A minibinder for the protein component of Barnesiella ribonuclease P

The surface covered by the binder, on the ribonuclease P protein component from Barnesiella, was a patch of strands and an adjoining helix, with hydrophobic side chains in the middle and mostly basic ones around them. The binder was a helical protein of 66 residues. All structures and effects described here came from a structure prediction model rather than from measurement, and real binding may differ.

Target sequence: MNDHKLPKNEKLCSRTAIDRLFAEGSSFIVYPIRVVYRIDDSESAPPRFFINIPKRNFKRAVKRVYLRRRIREAYRLNKQILTEPLSRQSRTAHLAFLYLDKNLNDFHFIEKKVVEILERLARKIESQQTPS

Starting binder sequence: DRRLRELEENLKQVLEFISDGKDTPALQKAKAALEDAIKNIGNYSYEELERTILRSMIAIVYADEQ

Predicted starting complex, target first:
């Protein structure tokens, strides 16, 4: 029931897919997280994402694991904000979350930022829909 | 021009982030591109500026793989 690992169908790990995300995608920041995203009209699948905690800010792996786990959990608890609009439009997304602060920040703070990110993405998806 | 101002702020933020840490050849190339984009911002389209930002961010991502 509760799984600590990201489901395979939500993990973005292909070098080709990651290259395409950054070549064709767009970005915005909800400090301290920058989001890179690409919306795909050609399929209806769960969004795929990865989380980057740059080693230049966090030399200790335990801190990077902490942040990655917190962002992943925040996404898991709130992902319907994004997945519901995508599903309604038969679309999917590829995402990257890049953590750009040197502070660890607690879960409450991280979840608020992730929710804001998901809400912004949902608005972008809905604003692209043309009335018929 | 609010969109241009936002792009300039993003370019500077990424440049500052890259400059504060370990250097690699890919990050040096990204730094040079960011510096050029900021200095000559009027010569670039919004699309070109966004591409420079994203190209710089992927250099950060791949620097962590090694």
């Amino acid at each position: 029931m509760n799984d600590h690992k990201l489901p395979k169908n939500e993990k973005l790990c292909s070098r080709t897919a990651i290259d395409r995300l950054f070549a064709e995608g767009s970005s915005f920041i909800v400090y301290p997280i920058r989001v890179v995203y690409r919306i795909d009209d050609s399929e209806s699948a769960p969004p795929r994402f990865f989380i980057n905690i740059p080693k230049r800010n966090f030399k200790r792996a335990v801190k990077r694991v902490y942040l990655r786990r917190r962002i992943r959990e925040a996404y898991r608890l709130n992902k319907q904000i994004l997945t519901e609009p995508l599903s309604r439009q038969s679309r999917t997304a590829h995402l990257a979350f890049l953590y750009l602060d040197k502070n660890l920040n607690d879960f409450h703070f991280i979840e608020k930022k992730v929710v804001e990110i998901l809400e912004r993405l949902a608005r972008k998806i809905e604003s692209q829909q043309t009335p018929s | 021009d609010r969109r241009l101002r936002e792009l300039e702020e993003n370019l500077k933020q990424v440049l500052e982030f890259i400059s504060d840490g370990k250097d690699t050849p890919a990050l040096q190339k990204a730094k040079a591109a960011l510096e050029d984009a900021i200095k000559n911002i009027g010569n670039y389209s919004y699309e070109e500026l966004e591409r420079t930002i994203l190209r710089s961010m992927i250099a950060i991502v791949y620097a962590d793989e090694q």

The binder's third helix laid L54, M57 and I58 against target F22, while its first helix reached target R34 and the stretch around P54 and R56. In each trial a script made substitutions in the parent sequence, meaning the best design up to that point.

Trial 1 made M57L in the third helix, where the methionine lay against target F22, R34 and L98. Predicted binding was stronger, and the substitution entered the parent sequence. Leucine touched the same residues, so the contacts alone did not explain the gain. Its less flexible side chain may have fitted this largely hydrophobic site more readily.

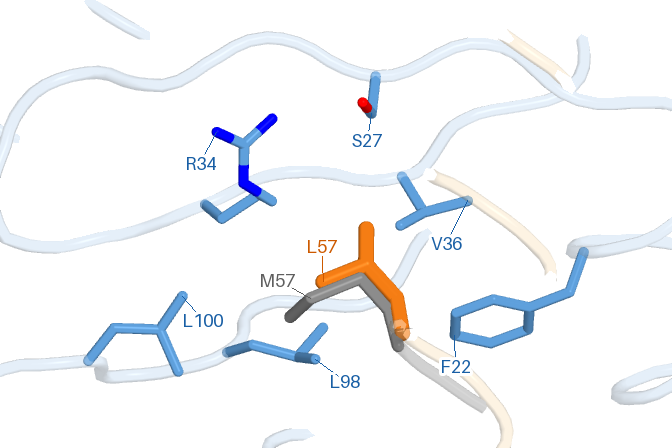
M57L near target F22, R34 and L98, with the old side chain in gray, the new one in orange and target residues in blue. Each close-up shows one of several predicted models, with close polar atoms joined by dashes; some don't hold up in repeat predictions, and the text doesn't count them.

Trial 2, L57M/Y62I, restored that methionine and replaced a tyrosine farther along the helix, which rested on target R15 and hydrogen-bonded to target D19. The predicted effect was strongly negative, and the parent sequence was kept. Methionine retained the leucine's partners and added target L100, but isoleucine made no lasting contact. Undoing the first trial probably accounted for part of the decline, and losing the polar link to D19 may have added to it.

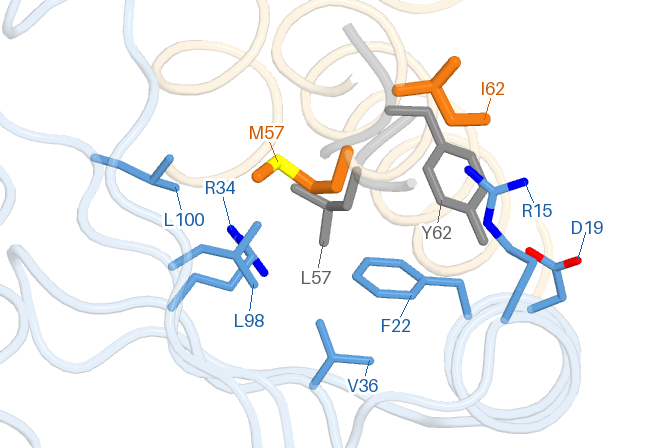
L57M/Y62I with target R15, D19, F22, R34 and L98.

In trial 3, L57M/I58G changed two neighbors that both leaned on target F22. The variant was far inferior by the score and was discarded. Glycine only grazed the ring, and binder L54 lost its contact with it too. Beyond the cost of methionine, glycine probably left the aromatic surface less covered and made the helix less stable.

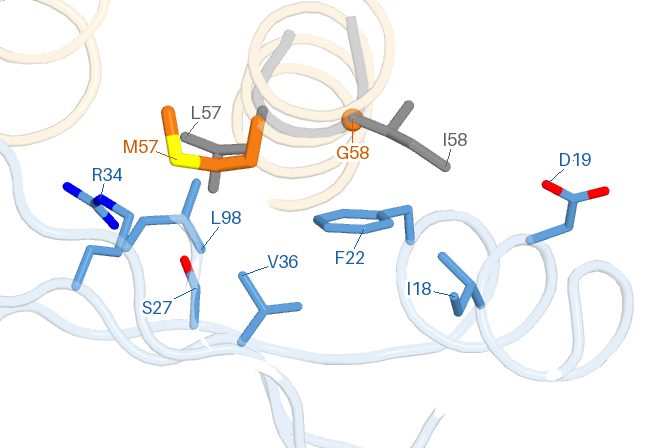
L57M/I58G with target I18, F22, R34 and L98.

Trial 4 introduced E6N/I53V. Binder E6, in the first helix, had no consistent partner on the target, and I53, in the third, merely brushed target S27 and R34. Predicted binding was essentially unchanged, so the parent sequence stood. The new residues were just as peripheral, which probably explained the tolerance.

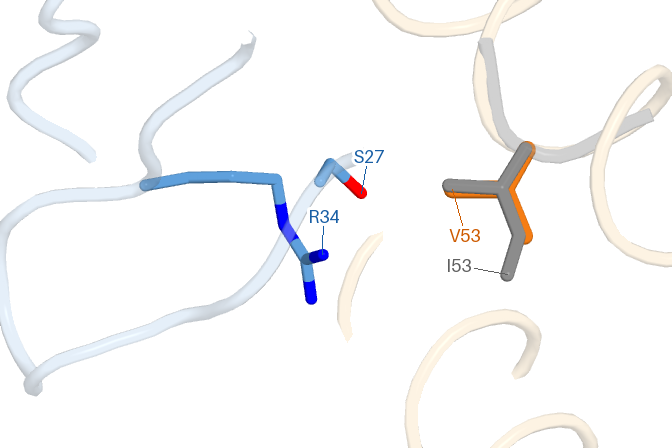
I53V beside target S27 and R34.

Trial 5, L57D/Y62W, replaced the leucine lying on target F22, R34 and L98 and the tyrosine bonded to target D19. Much weaker binding was predicted, and neither substitution was retained. Aspartate formed a salt bridge with R34, while tryptophan stayed against target R15 without bonding to D19. Burying a carboxylate among hydrophobic groups may have cost more than the salt bridge returned, although the two effects could not be separated.

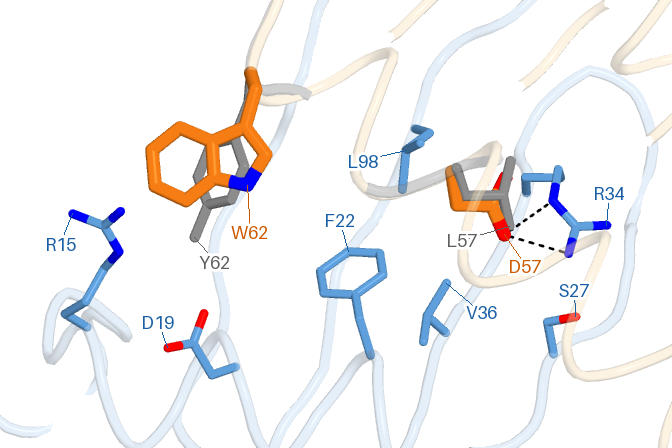
L57D/Y62W with target R15, D19, F22, R34 and L98.

Trial 6 placed K22P in the loop after the first helix, where the lysine's backbone hydrogen-bonded to target R56. The predicted effect was neutral, and the substitution was not carried forward. Proline preserved the bond and also rested against R56. An interaction made through the main chain presumably depended little on the side chain.

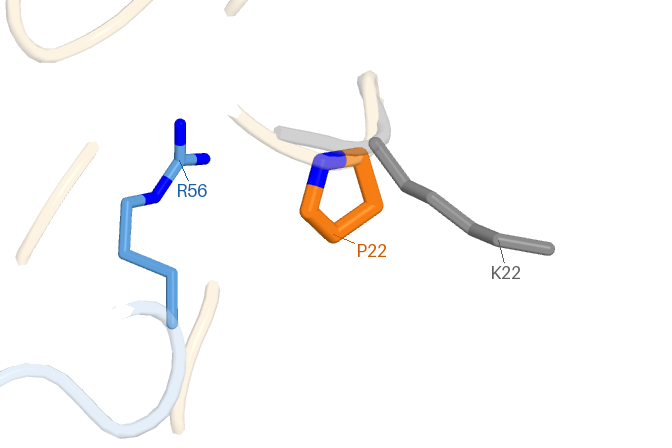
K22P beside target R56.

Trial 7 combined F17Y/V61Q. Binder F17, in the first helix, lay across target P54, R56, N57 and L100, and binder V61, in the third, sat against target F50, N52 and L98. By the score this variant was far inferior, and it was dropped. The model could not place it on the target with confidence, so no new contacts could be trusted. Both substitutions brought polar groups to largely nonpolar sites, and either might have disrupted the fit.

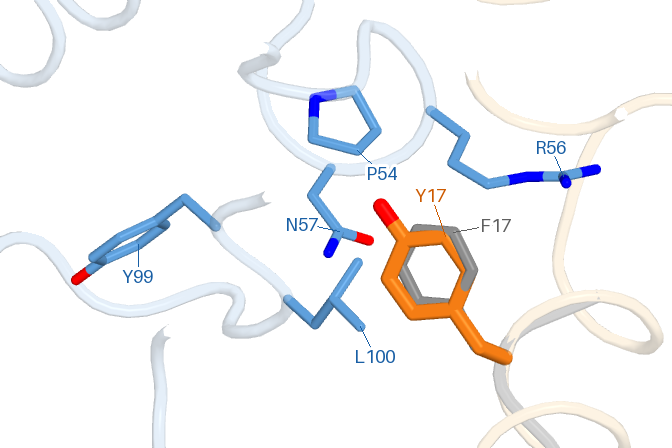
F17Y, with the variant overlaid on the parent's pose, near target P54, R56, N57 and L100.

Trial 8 made D20S/L57A/E65A. Binder D20 and E65 formed salt bridges with target K102 and R15, respectively, and L57 touched target F22, R34 and L98. Predicted binding stayed about level, leaving the parent sequence in place. Both salt bridges disappeared and A57 reached only F22, while binder Q13 gained contact with target L100 and binder E50 bonded to target S27. These gains may have offset the losses, and exposed salt bridges often contribute little.

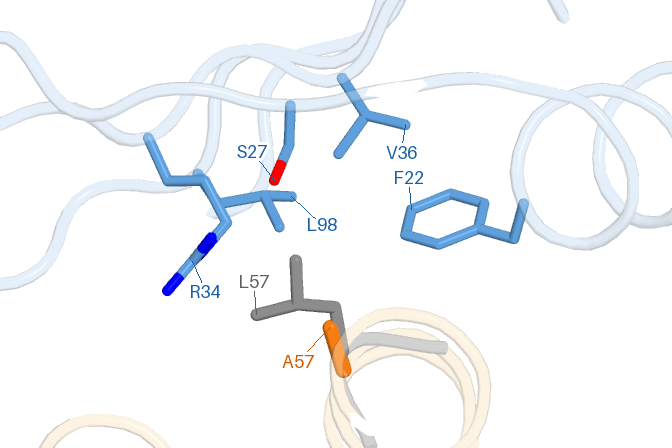
L57A with target F22, R34 and L98.

Trial 9, Q13I/I41F/Y62L, altered all three helices. Binder Q13 hydrogen-bonded to target R34, I41 had no regular target contact, and Y62 engaged target R15 and D19. A large negative effect was predicted, and the variant was set aside. Neither I13 nor F41 held a contact, and L62 only skimmed R15. The loss of hydrogen bonds to two charged target residues was a plausible cause, though I41F could also have disturbed the binder's fold.

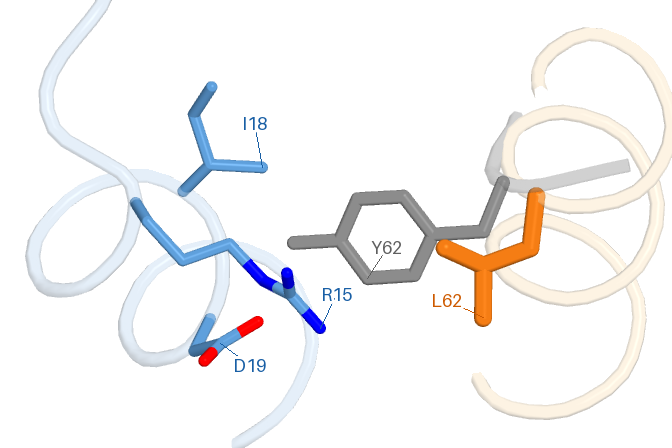
Y62L with target R15, I18 and D19.

Trial 10 made L54T/I58L/Y62R along the third helix. Binder L54 covered target F22, G25, S26 and V36, I58 touched F22, and Y62 met target R15 and D19. The variant was superior by the score and became the parent sequence. Threonine hydrogen-bonded to the backbone of F22, and both it and L58 lay against that residue. Arginine formed a salt bridge with D19 while resting on R15 despite their like charges, and binder R51 gained contacts with target F22, A23 and E24. The new polar pairings may have helped, but no substitution could be credited alone.

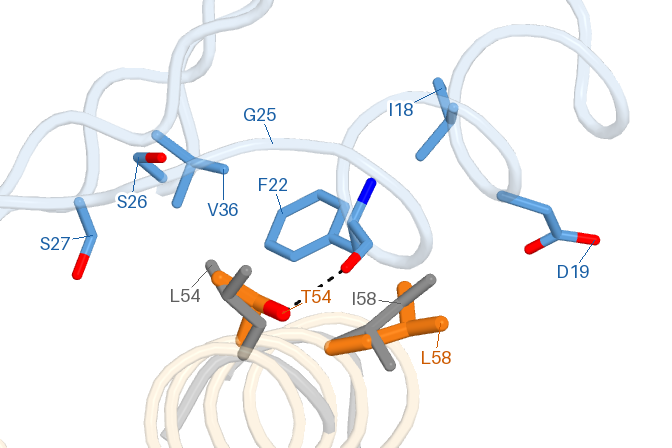
L54T/I58L with target F22, G25, S26 and V36.

In trial 11, T54H/E65D replaced the threonine bonded to target F22 and the glutamate paired with target R15. Predicted binding weakened, and the parent sequence was retained. Histidine hydrogen-bonded to target S27 and the backbones of F22 and G25, but lay against S26 and S27 instead of F22. The shorter aspartate scarcely reached R15. The added hydrogen bonds apparently did not make up for the altered packing or the lost salt bridge.

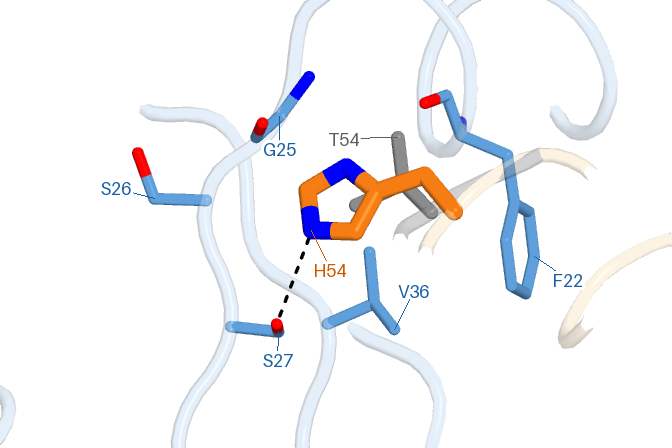
T54H with target F22, G25, S26 and S27.

Trial 12 put N10S/D20S into the first helix, where N10 touched and hydrogen-bonded to target R34 and D20 paired with target K102. The predicted effect was positive, and both serines joined the parent sequence. S10 kept the hydrogen bond, S20 had no stable partner, and binder F17 regained a contact with target N57 that had been lost in trial 10. Smaller side chains may have let the helix settle more comfortably, but the contacts gave no clear explanation.

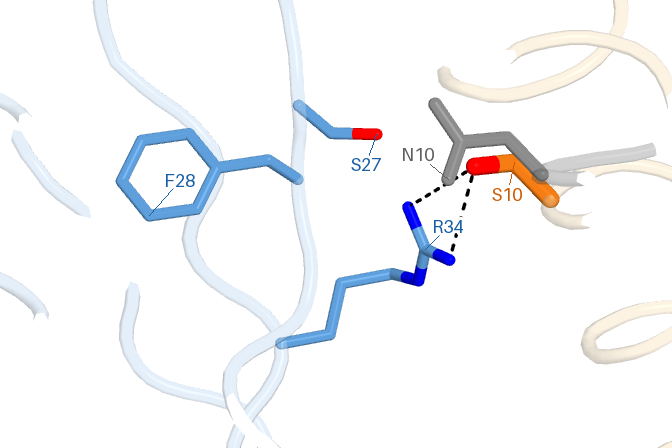
N10S near target S27, F28 and R34.

Trial 13 tested E65D alone, shortening the glutamate that paired with target R15. The variant was comparable by the score and was not adopted. Aspartate again lost the salt bridge, and binder F17 slipped away from target N57. The bridge thus seemed dispensable, which pointed to histidine as the likelier liability in trial 11.

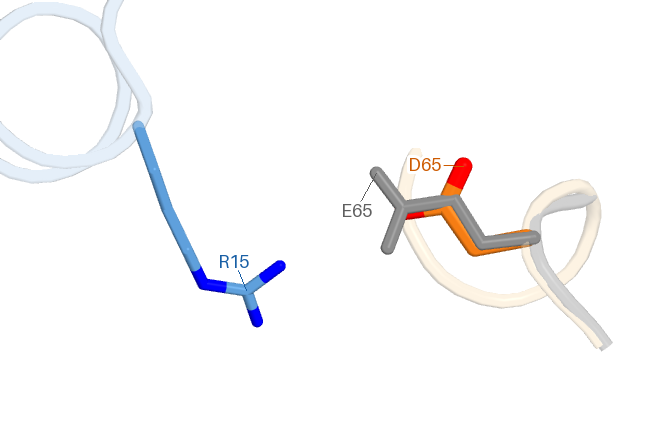
E65D beside target R15.

Trial 14 introduced Q13I/E50H/L57Q. Binder Q13 touched target I29 and bonded to R34, E50 rested on target S26, and L57 lay on target F22, R34 and L98. Predicted binding was far weaker, and the parent sequence remained. Isoleucine lost the R34 bond and met target Y31 and L100, histidine hydrogen-bonded to target S27, and glutamine kept the leucine's partners. A polar group at position 57 was again a suspect, as in trial 5, as was the missing bond from position 13.

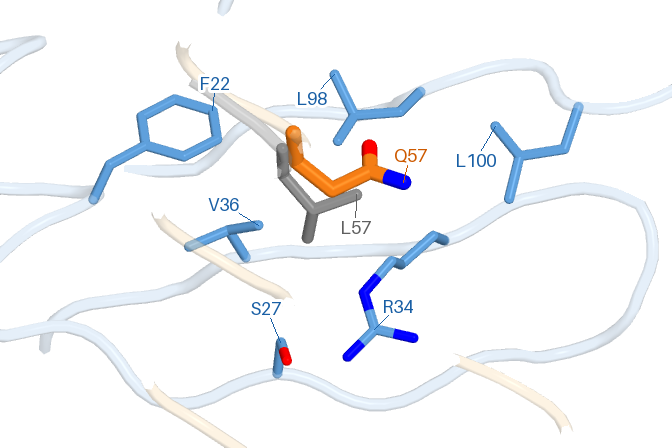
L57Q with target F22, R34, V36 and L98.

Trial 15 made I18L/R62E/E65R. The backbone of binder I18 bonded to target R56, while R62 and E65 paired with target D19 and R15, respectively. The predicted effect was negative, and nothing was carried forward. Leucine preserved the backbone bond. E62 formed a salt bridge with R15 but sat close to D19, and R65 touched target I18 but approached R15. Each reversed charge therefore had a like-charged neighbor, and D19 had lost its partner, which probably outweighed the new pairing.

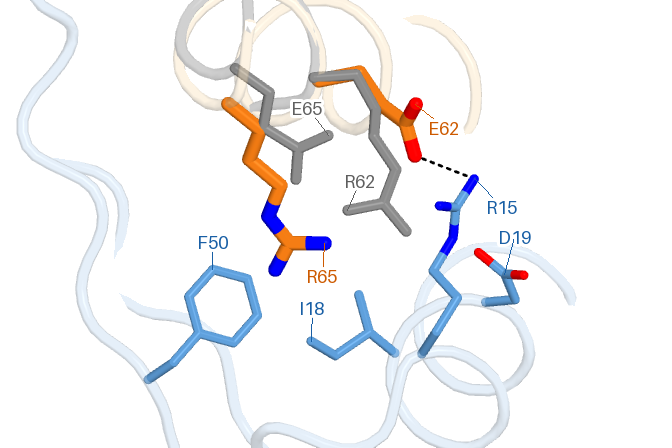
R62E/E65R with target R15, I18 and D19.

Trial 16 combined Q13L/R62K/D64E. Binder Q13 engaged target I29 and R34, and R62 engaged target R15 and D19. Binder D64 lay against target P54 and K55 and hydrogen-bonded to N52 and K55. The variant proved inferior by the score and was rejected. Leucine lost the R34 bond, lysine kept the D19 salt bridge but left R15, and glutamate lost the N52 bond and part of the bonding to K55. Side-chain length and shape may have mattered even where charge was conserved, though Q13L could equally have been responsible.

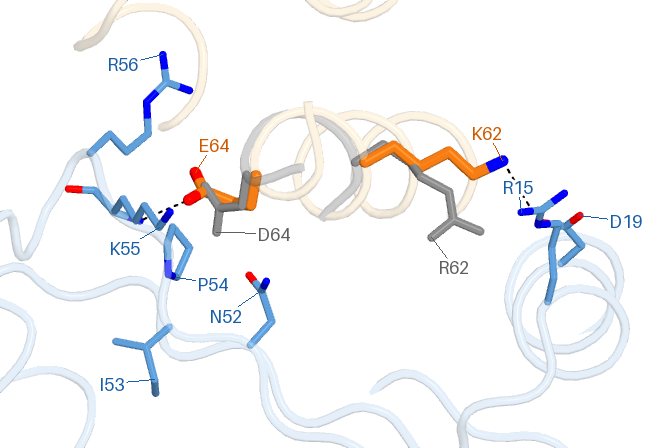
R62K/D64E with target R15, D19, N52, P54 and K55.

The best design overall was the one from trial 12, carrying N10S/D20S/L54T/M57L/I58L/Y62R. Its predicted binding was far stronger than that of the starting design, and its interface was modelled with confidence.

Final binder sequence: DRRLRELEESLKQVLEFISSGKDTPALQKAKAALEDAIKNIGNYSYEELERTITRSLLAIVRADEQ

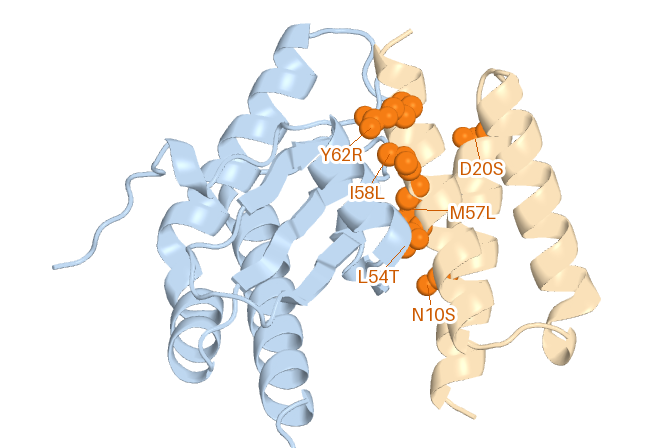
The final complex, with the target in pale blue, the binder in pale orange and the side chains that differ from the start as orange spheres.

Taken together, the predictions favored a nonpolar center on the binder: leucines at 57 and 58 over target F22, V61 against target F50 and L98, and F17 across target P54 and L100. Only leucine at 57 was shown to help in isolation, and alanine there was tolerated in one combination, so the other preferences were inferred from grouped substitutions. Around that center, the favored binder offered matched polar groups, with T54 bonding to the backbone of target F22, S10 and Q13 to target R34, R62 to target D19, and D64 to target N52 and K55.

Binder positions 6, 22 and 53 accepted the changes tried, and the salt bridges from 20 and 65 appeared unnecessary. The predictions disfavored variants that put polar groups at 57 or at 17 and 61 together, glycine at 58, histidine at 54, an aliphatic residue at 13, or a side chain at 62 that failed to bond with target D19.